# Nanobody variants against a DUF4325 domain-containing protein

The target is a DUF4325 domain-containing protein from Acinetobacter.

Target sequence: MSKTVMKINVARDFSKNPSGRYIKDGKTSGEVFLKNVLLPAVNTHDLVEIDFDGVRGYGSSFLEEAFGGFIRETKMTLVEFFKKVIIITKDPLLEQEIQGYLVDEVNRLKNP

Starting nanobody, numbered sequentially along the chain: DVQLVESGGGLVQPGGSLRLSCVASELGIMLQTLGWVRQAPGKGLEWVSDIFPFDITEYADSVKGRFAISRDNAKNTLYLQMNRLKPEDTAVYYCARHSGGFGLGSLDGILIAGQGTQVTVSS

Modelled complex:
């Protein structure tokens, strides 16, 4: 039986310039992405692809709430996360930033 | 567009070693799950190994202990070190990007694979 896959292009399906941390910061904030896009996709599909092609800019608060917030909400280990979520980008700085937020939050949950 | 290019195949005697390389373009591999699959003559694809972010690795039972998957993120390159090669390892080896890993024997979810590199183990 084939896995179900949700494909999300951030620029097309959410924002070309996602920014802000919380819902009160705007419609393209990290909390909006997490709660309205990422968590529902993960909860309804075997795999979720998040493609950053076309994003013109992003706020660090957006990324931290989207990905660090995901770990806070789900309590996943890094292994569990990367078996469920695929991040597509050719920007090595974006890769490093996302990796950092995931690692930092997993470590914080281990050592509160 | 994303491309994966394999190299390093060849003819080797039983018990010998080879190191396969796979260079990725237009896609950073740091956060990707990548792997190797192989196809023996006249047979279907067989999963060999996956590497996940943070260098977490999985192997098919048939190669465990003999093969080692690795990567160099700075060179955007995936490797497969193959040791103690046997005639049954003869195949075309493909590196592949997968949407969640091959580790349960599933080959569905291959997003991109290269053209392959031939490995022949023969005395």

All structures and binding changes here are computed predictions, not laboratory measurements.

## 1. Q32->Y

How does Q32->Y in the binder's first variable loop change affinity for the target?

Result: It probably lowers it. Tyrosine replaces a flexible amide with a bulky ring, but neither design docks reliably, so contacts cannot explain the loss. The starting design remains the incumbent, the best so far.

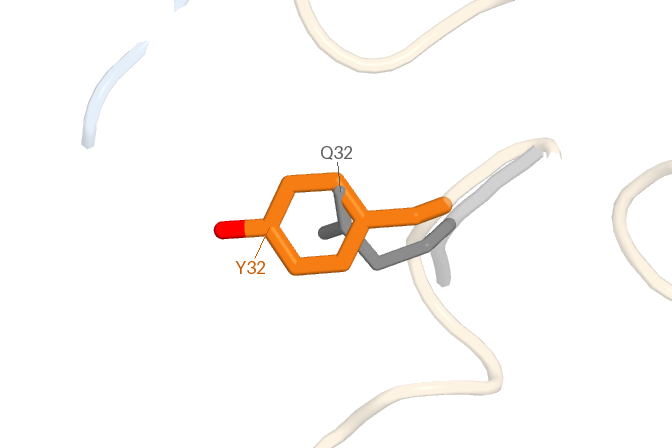
Q32->Y, with the old binder overlaid on the new pose, the old side chain gray and the new orange; target residues, otherwise blue, are too distant to appear. These views use one predicted model apiece and draw its polar contacts as dashes; a bond that most other predictions lack is treated as absent in the text.

## 2. L27->F/D108->Q

What does L27->F/D108->Q do to affinity?

Result: It lowers predicted affinity. The variant enlarges a hydrophobic side chain in the first loop and removes a negative charge from the third. Its placement is uncertain, and either substitution could be responsible.

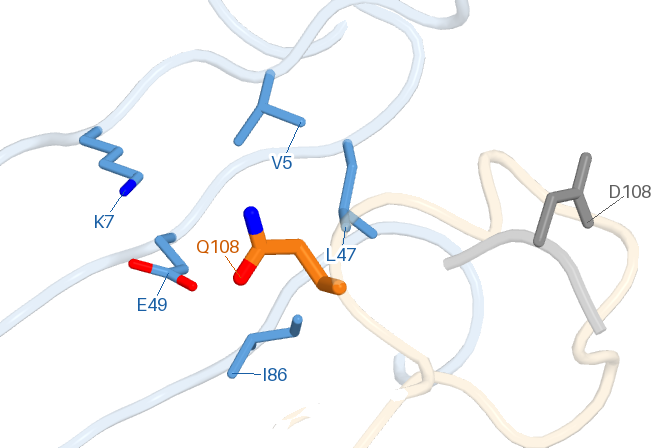
D108->Q near target V5, K7, L47, E49 and I86, with the old binder overlaid on the new pose.

## 3. D108->N

Does the D108->N variant hold onto the target as well as the incumbent?

Result: Yes, about as well, by prediction. Asparagine keeps aspartate's size without its charge, suggesting that this charge matters little here, although neither design has a dependable pose. The incumbent stays.

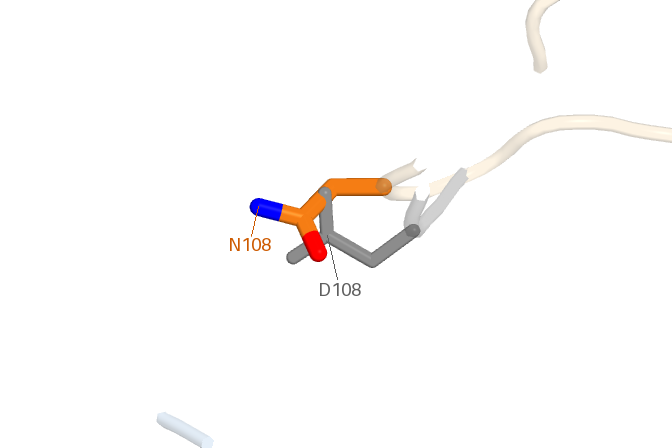
D108->N, with the old binder overlaid on the new pose and no target residue close enough to draw.

## 4. F54->G

How does F54->G change affinity?

Result: It probably raises it. Where the starting design has no reliable placement, this variant sets G54, in its second loop, lightly against target Q99. Removing the ring may let the loop approach that helix, or glycine may permit a more suitable turn. This variant becomes the incumbent.

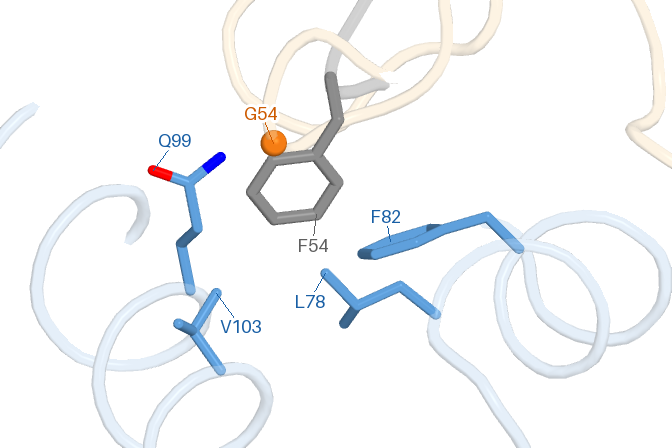
F54->G beside target L78, F82, Q99 and V103.

## 5. F52->W/G101->L

What does F52->W/G101->L do to affinity?

Result: It raises predicted affinity greatly. Binder F52 rests against target V79 and K83, and the broader tryptophan also reaches F82 on the same helix. Binder position 101 trades a backbone hydrogen bond with target K83 for packing against K3 and D46, while binder F102 gains contact with target K3.

Burying more surface plausibly helps, though neither substitution can be credited alone. Both carry forward.

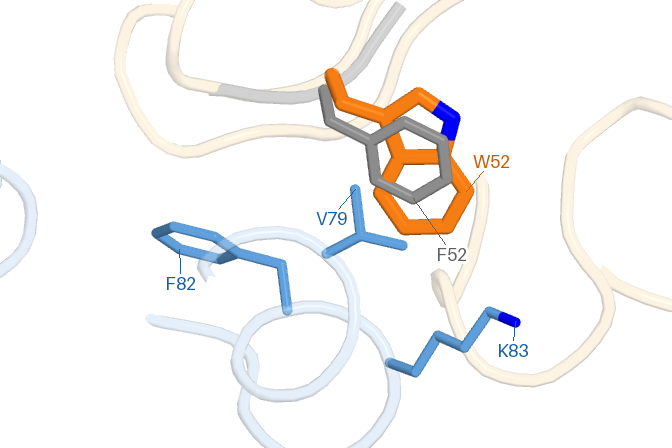
F52->W beside target V79, F82 and K83.

## 6. W52->F/G100->H

Does the W52->F/G100->H variant hold on as well as the incumbent?

Result: No, it is predicted to hold on far less well. Binder position 52 loses steady contact with target V79, F82 and K83, and H100 loses glycine's light touch on the latter two. Binder L101 gains target L47, without making up the loss. The smaller ring, the added bulk at 100, or both may unseat the binder from the helix.

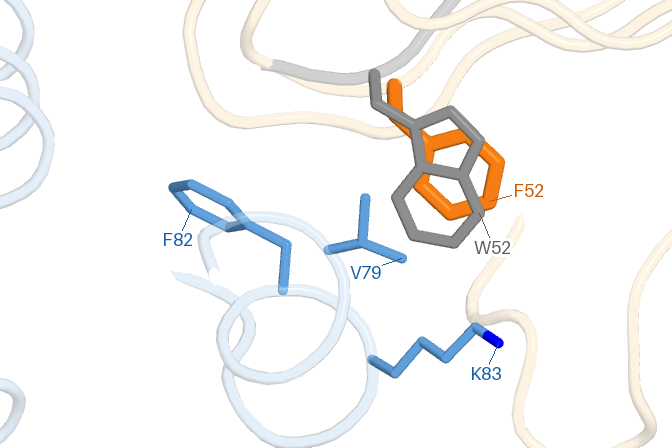
W52->F beside target V79, F82 and K83.

## 7. T33->I

How does T33->I change affinity?

Result: It probably raises it a great deal. Both side chains only graze target F82, so the contacts do not explain the gain. Isoleucine keeps threonine's branching but is larger and nonpolar, and might support the binding loops better. I33 joins the incumbent.

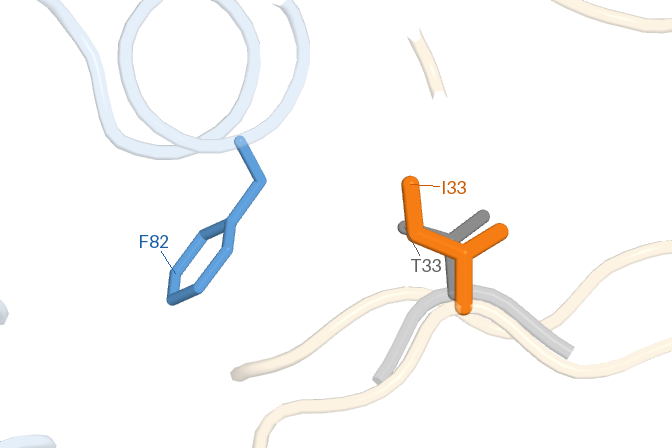
T33->I beside target F82.

## 8. G100->H

What does G100->H alone do to affinity?

Result: It sharply lowers predicted affinity. Binder G100 brushes target F82 and K83, whereas histidine finds no lasting contact. Binder I33 settles against target F82, but the incumbent's hydrogen bond from the G54 backbone to target Q99 disappears. Since W52 is retained, the loss suggests that position 100 needs glycine's small size or flexibility.

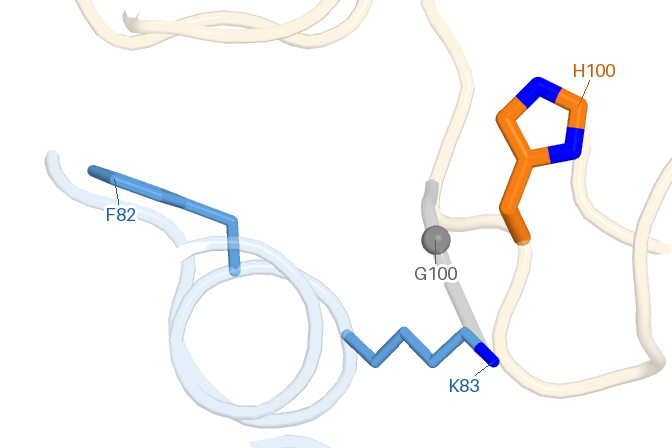
G100->H beside target F82 and K83.

## 9. L31->Y

Does the L31->Y variant still hold on as well?

Result: No, its modelled hold is much weaker. Binder L31 nestles among target F82, I87, E95, I98 and Q99, where two helices and a strand meet. With tyrosine, the binder has no convincing placement. This partly hydrophobic pocket probably fits leucine but cannot accept a longer, rigid ring with a polar tip.

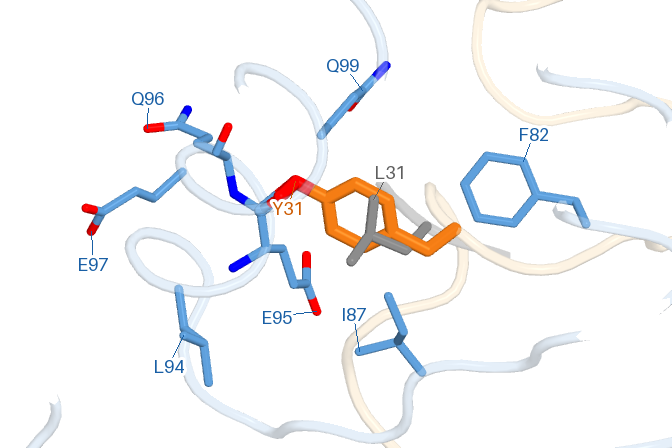
L31->Y among target residues including F82, I87, E95 and Q99.

## 10. L27->F/I56->L

How does L27->F/I56->L change affinity?

Result: It probably lowers it. Binder L27 lies against target strand residue I88, while F27 merely skims loop residues T89 and K90. Binder I56 covers target L78 and V79, while L56 only brushes V79. The bond from binder G54 to target Q99 also goes. Both replacements remain hydrophobic, so shape seems to matter at one or both positions.

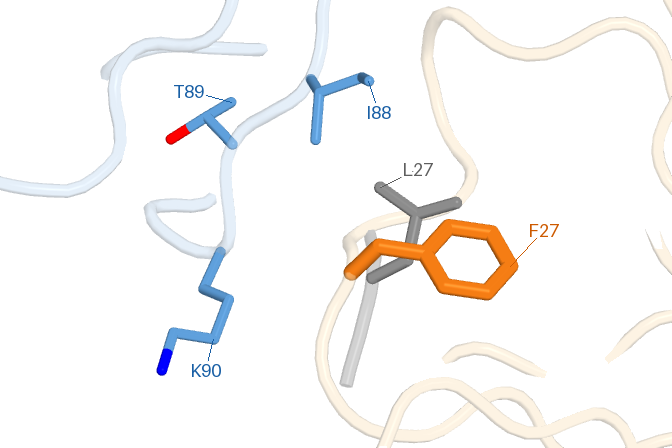
L27->F beside target I88, T89 and K90.

## 11. W52->I/I56->M

What does W52->I/I56->M do to affinity?

Result: It is expected to lower it. Both new side chains keep target V79, but I52 gives up target F82 and K83, and M56 gives up L78. Binder I33 and L104 pick up target F82 and K83, respectively, while binder G54 loses its hydrogen bond. The new contacts apparently cannot replace the second loop's original fit.

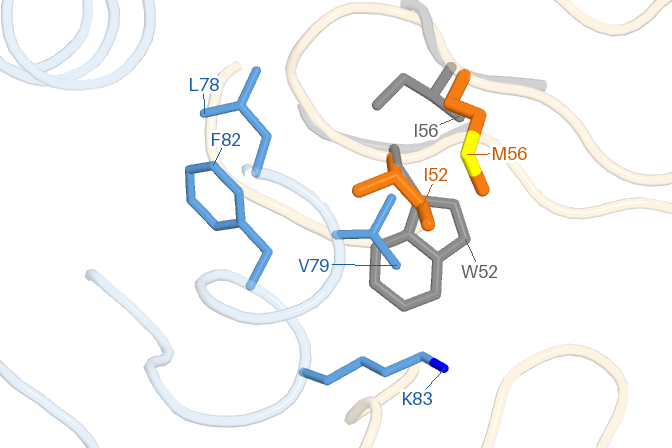
W52->I/I56->M beside target L78, V79, F82 and K83.

## 12. G28->E/P53->L

Does the G28->E/P53->L variant keep its hold on the target?

Result: No, predicted binding is far weaker. In the incumbent, G28 shares a backbone hydrogen bond with target T89, and P53 leans on target F82. The variant no longer docks reliably. Glutamate may crowd the backbone pairing, or losing proline may loosen the second loop.

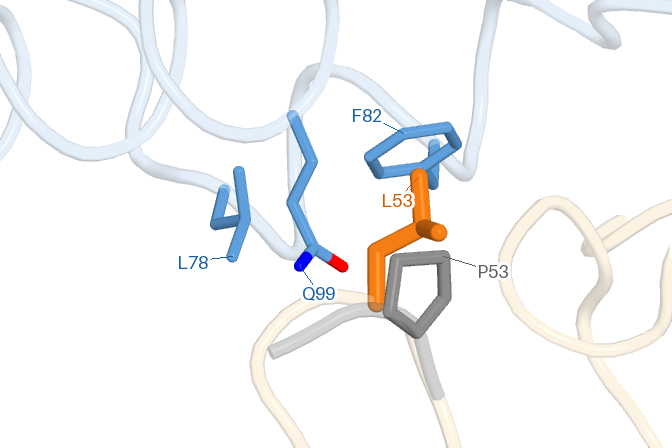
P53->L near target L78, F82 and Q99, with the variant overlaid on the earlier pose.

## 13. I29->Y/G100->E

How does I29->Y/G100->E change affinity?

Result: It probably lowers it steeply. Binder I29 grazes target E95, and binder G100 grazes target F82 and K83; the variant's pose is too uncertain to compare. Glutamate could in principle pair with target K83, but the outcome again fits a preference for glycine at 100. Y29 may also contribute.

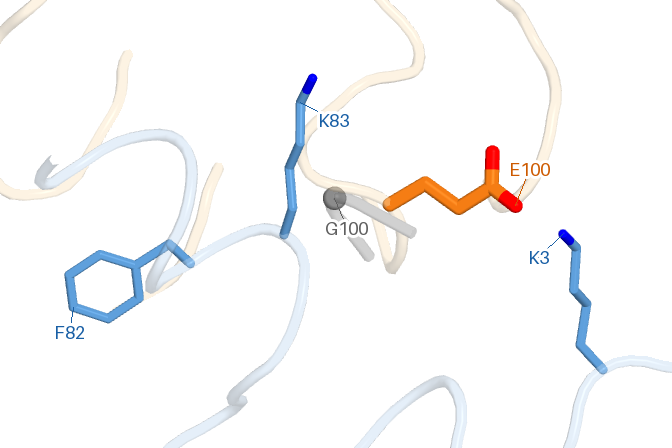
G100->E near target K3, F82 and K83, with the variant overlaid on the earlier pose.

## 14. M30->R/I56->W

What does M30->R/I56->W do to affinity?

Result: It greatly lowers computed affinity. Binder M30 lies along target E95, Q96 and Q99, with a backbone hydrogen bond to E95, while binder I56 covers target L78 and V79. The variant lacks a trustworthy pose. Arginine's charge or tryptophan's bulk may disrupt this helix packing, but their effects cannot be separated.

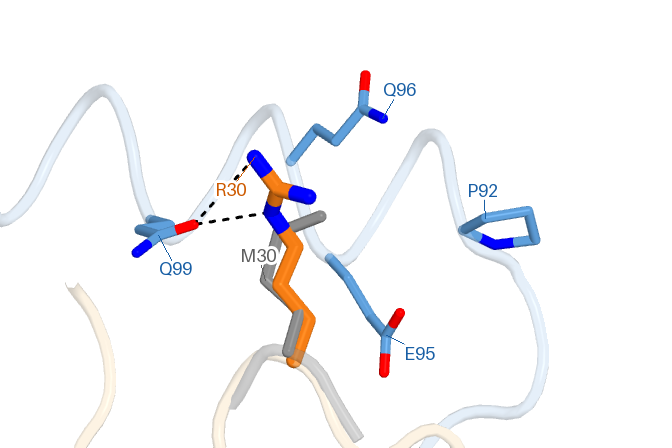
M30->R beside target P92, E95, Q96 and Q99.

## 15. G54->D

Does the G54->D variant hold on as well as the incumbent?

Result: No, it is expected to hold on far less well. Glycine's backbone hydrogen bond to target Q99 gives way to aspartate pressing on target L78, a poor partner for a charge. As phenylalanine also trails glycine here, this turn probably works best without a side chain.

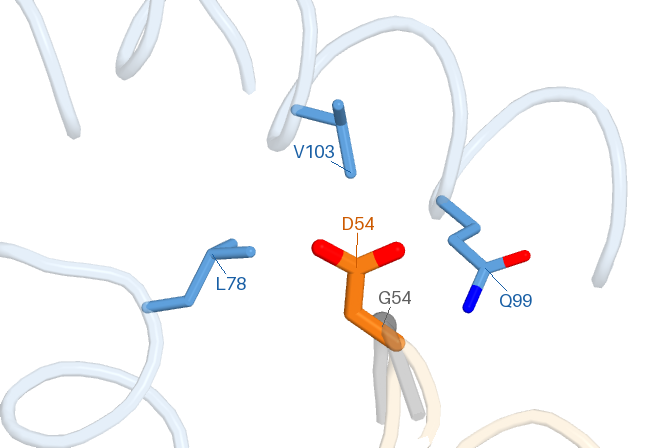
G54->D beside target L78, Q99 and V103.

## 16. G28->N

How does G28->N change affinity?

Result: It probably lowers it greatly. Asparagine hydrogen bonds to the backbone of target K90 and contacts E95, but the backbone pairing with target T89 is lost, and binder L27 leaves target I88. Adding a side chain seems to push the first loop out of alignment.

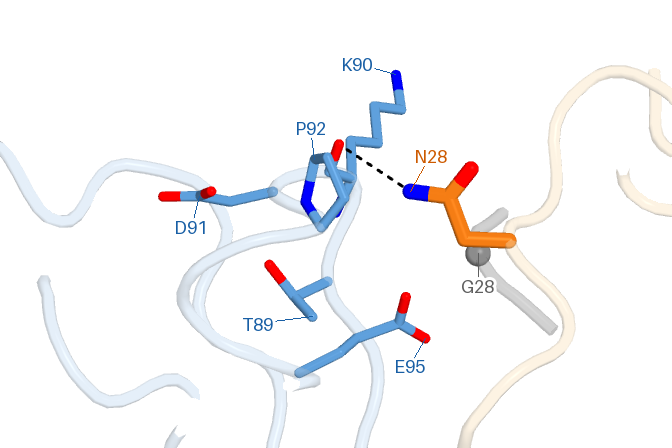
G28->N beside target T89, K90, D91, P92 and E95.

## The best design and what the target favors

The final incumbent carries T33->I/F52->W/F54->G/G101->L. It has a confidently modelled interface and is predicted to bind far better than the start.

Final sequence: DVQLVESGGGLVQPGGSLRLSCVASELGIMLQILGWVRQAPGKGLEWVSDIWPGDITEYADSVKGRFAISRDNAKNTLYLQMNRLKPEDTAVYYCARHSGLFGLGSLDGILIAGQGTQVTVSS

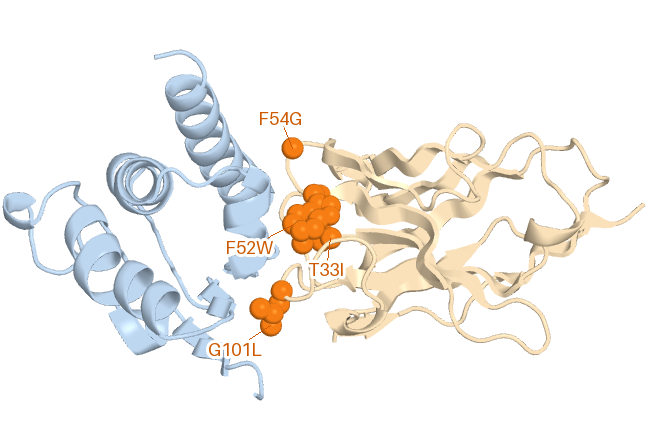
The final complex, with the target pale blue, the binder pale orange and side chains that differ from the start as orange spheres.

The predictions favor well-fitted hydrophobic side chains on the target's helices: binder L31 in the pocket beside target F82, binder M30 along target E95 to Q99, and binder W52, P53 and I56 over target L78, V79, F82 and K83. Isoleucine is preferred to threonine at binder position 33 despite little direct contact.

Around this core, binder L27 meets target I88, binder L101 and F102 meet target K3, and binder E26 forms a salt bridge with target K90. Binder Q32 hydrogen bonds to the backbone of target I87. Several of these roles rest on modelled contacts or paired substitutions alone.

The predictions also favor glycine at binder positions 28, 54 and 100, the first two bonding through their backbones to target T89 and Q99. They argue against adding side chains there, placing tyrosine at binder position 31, or treating hydrophobic residues as interchangeable.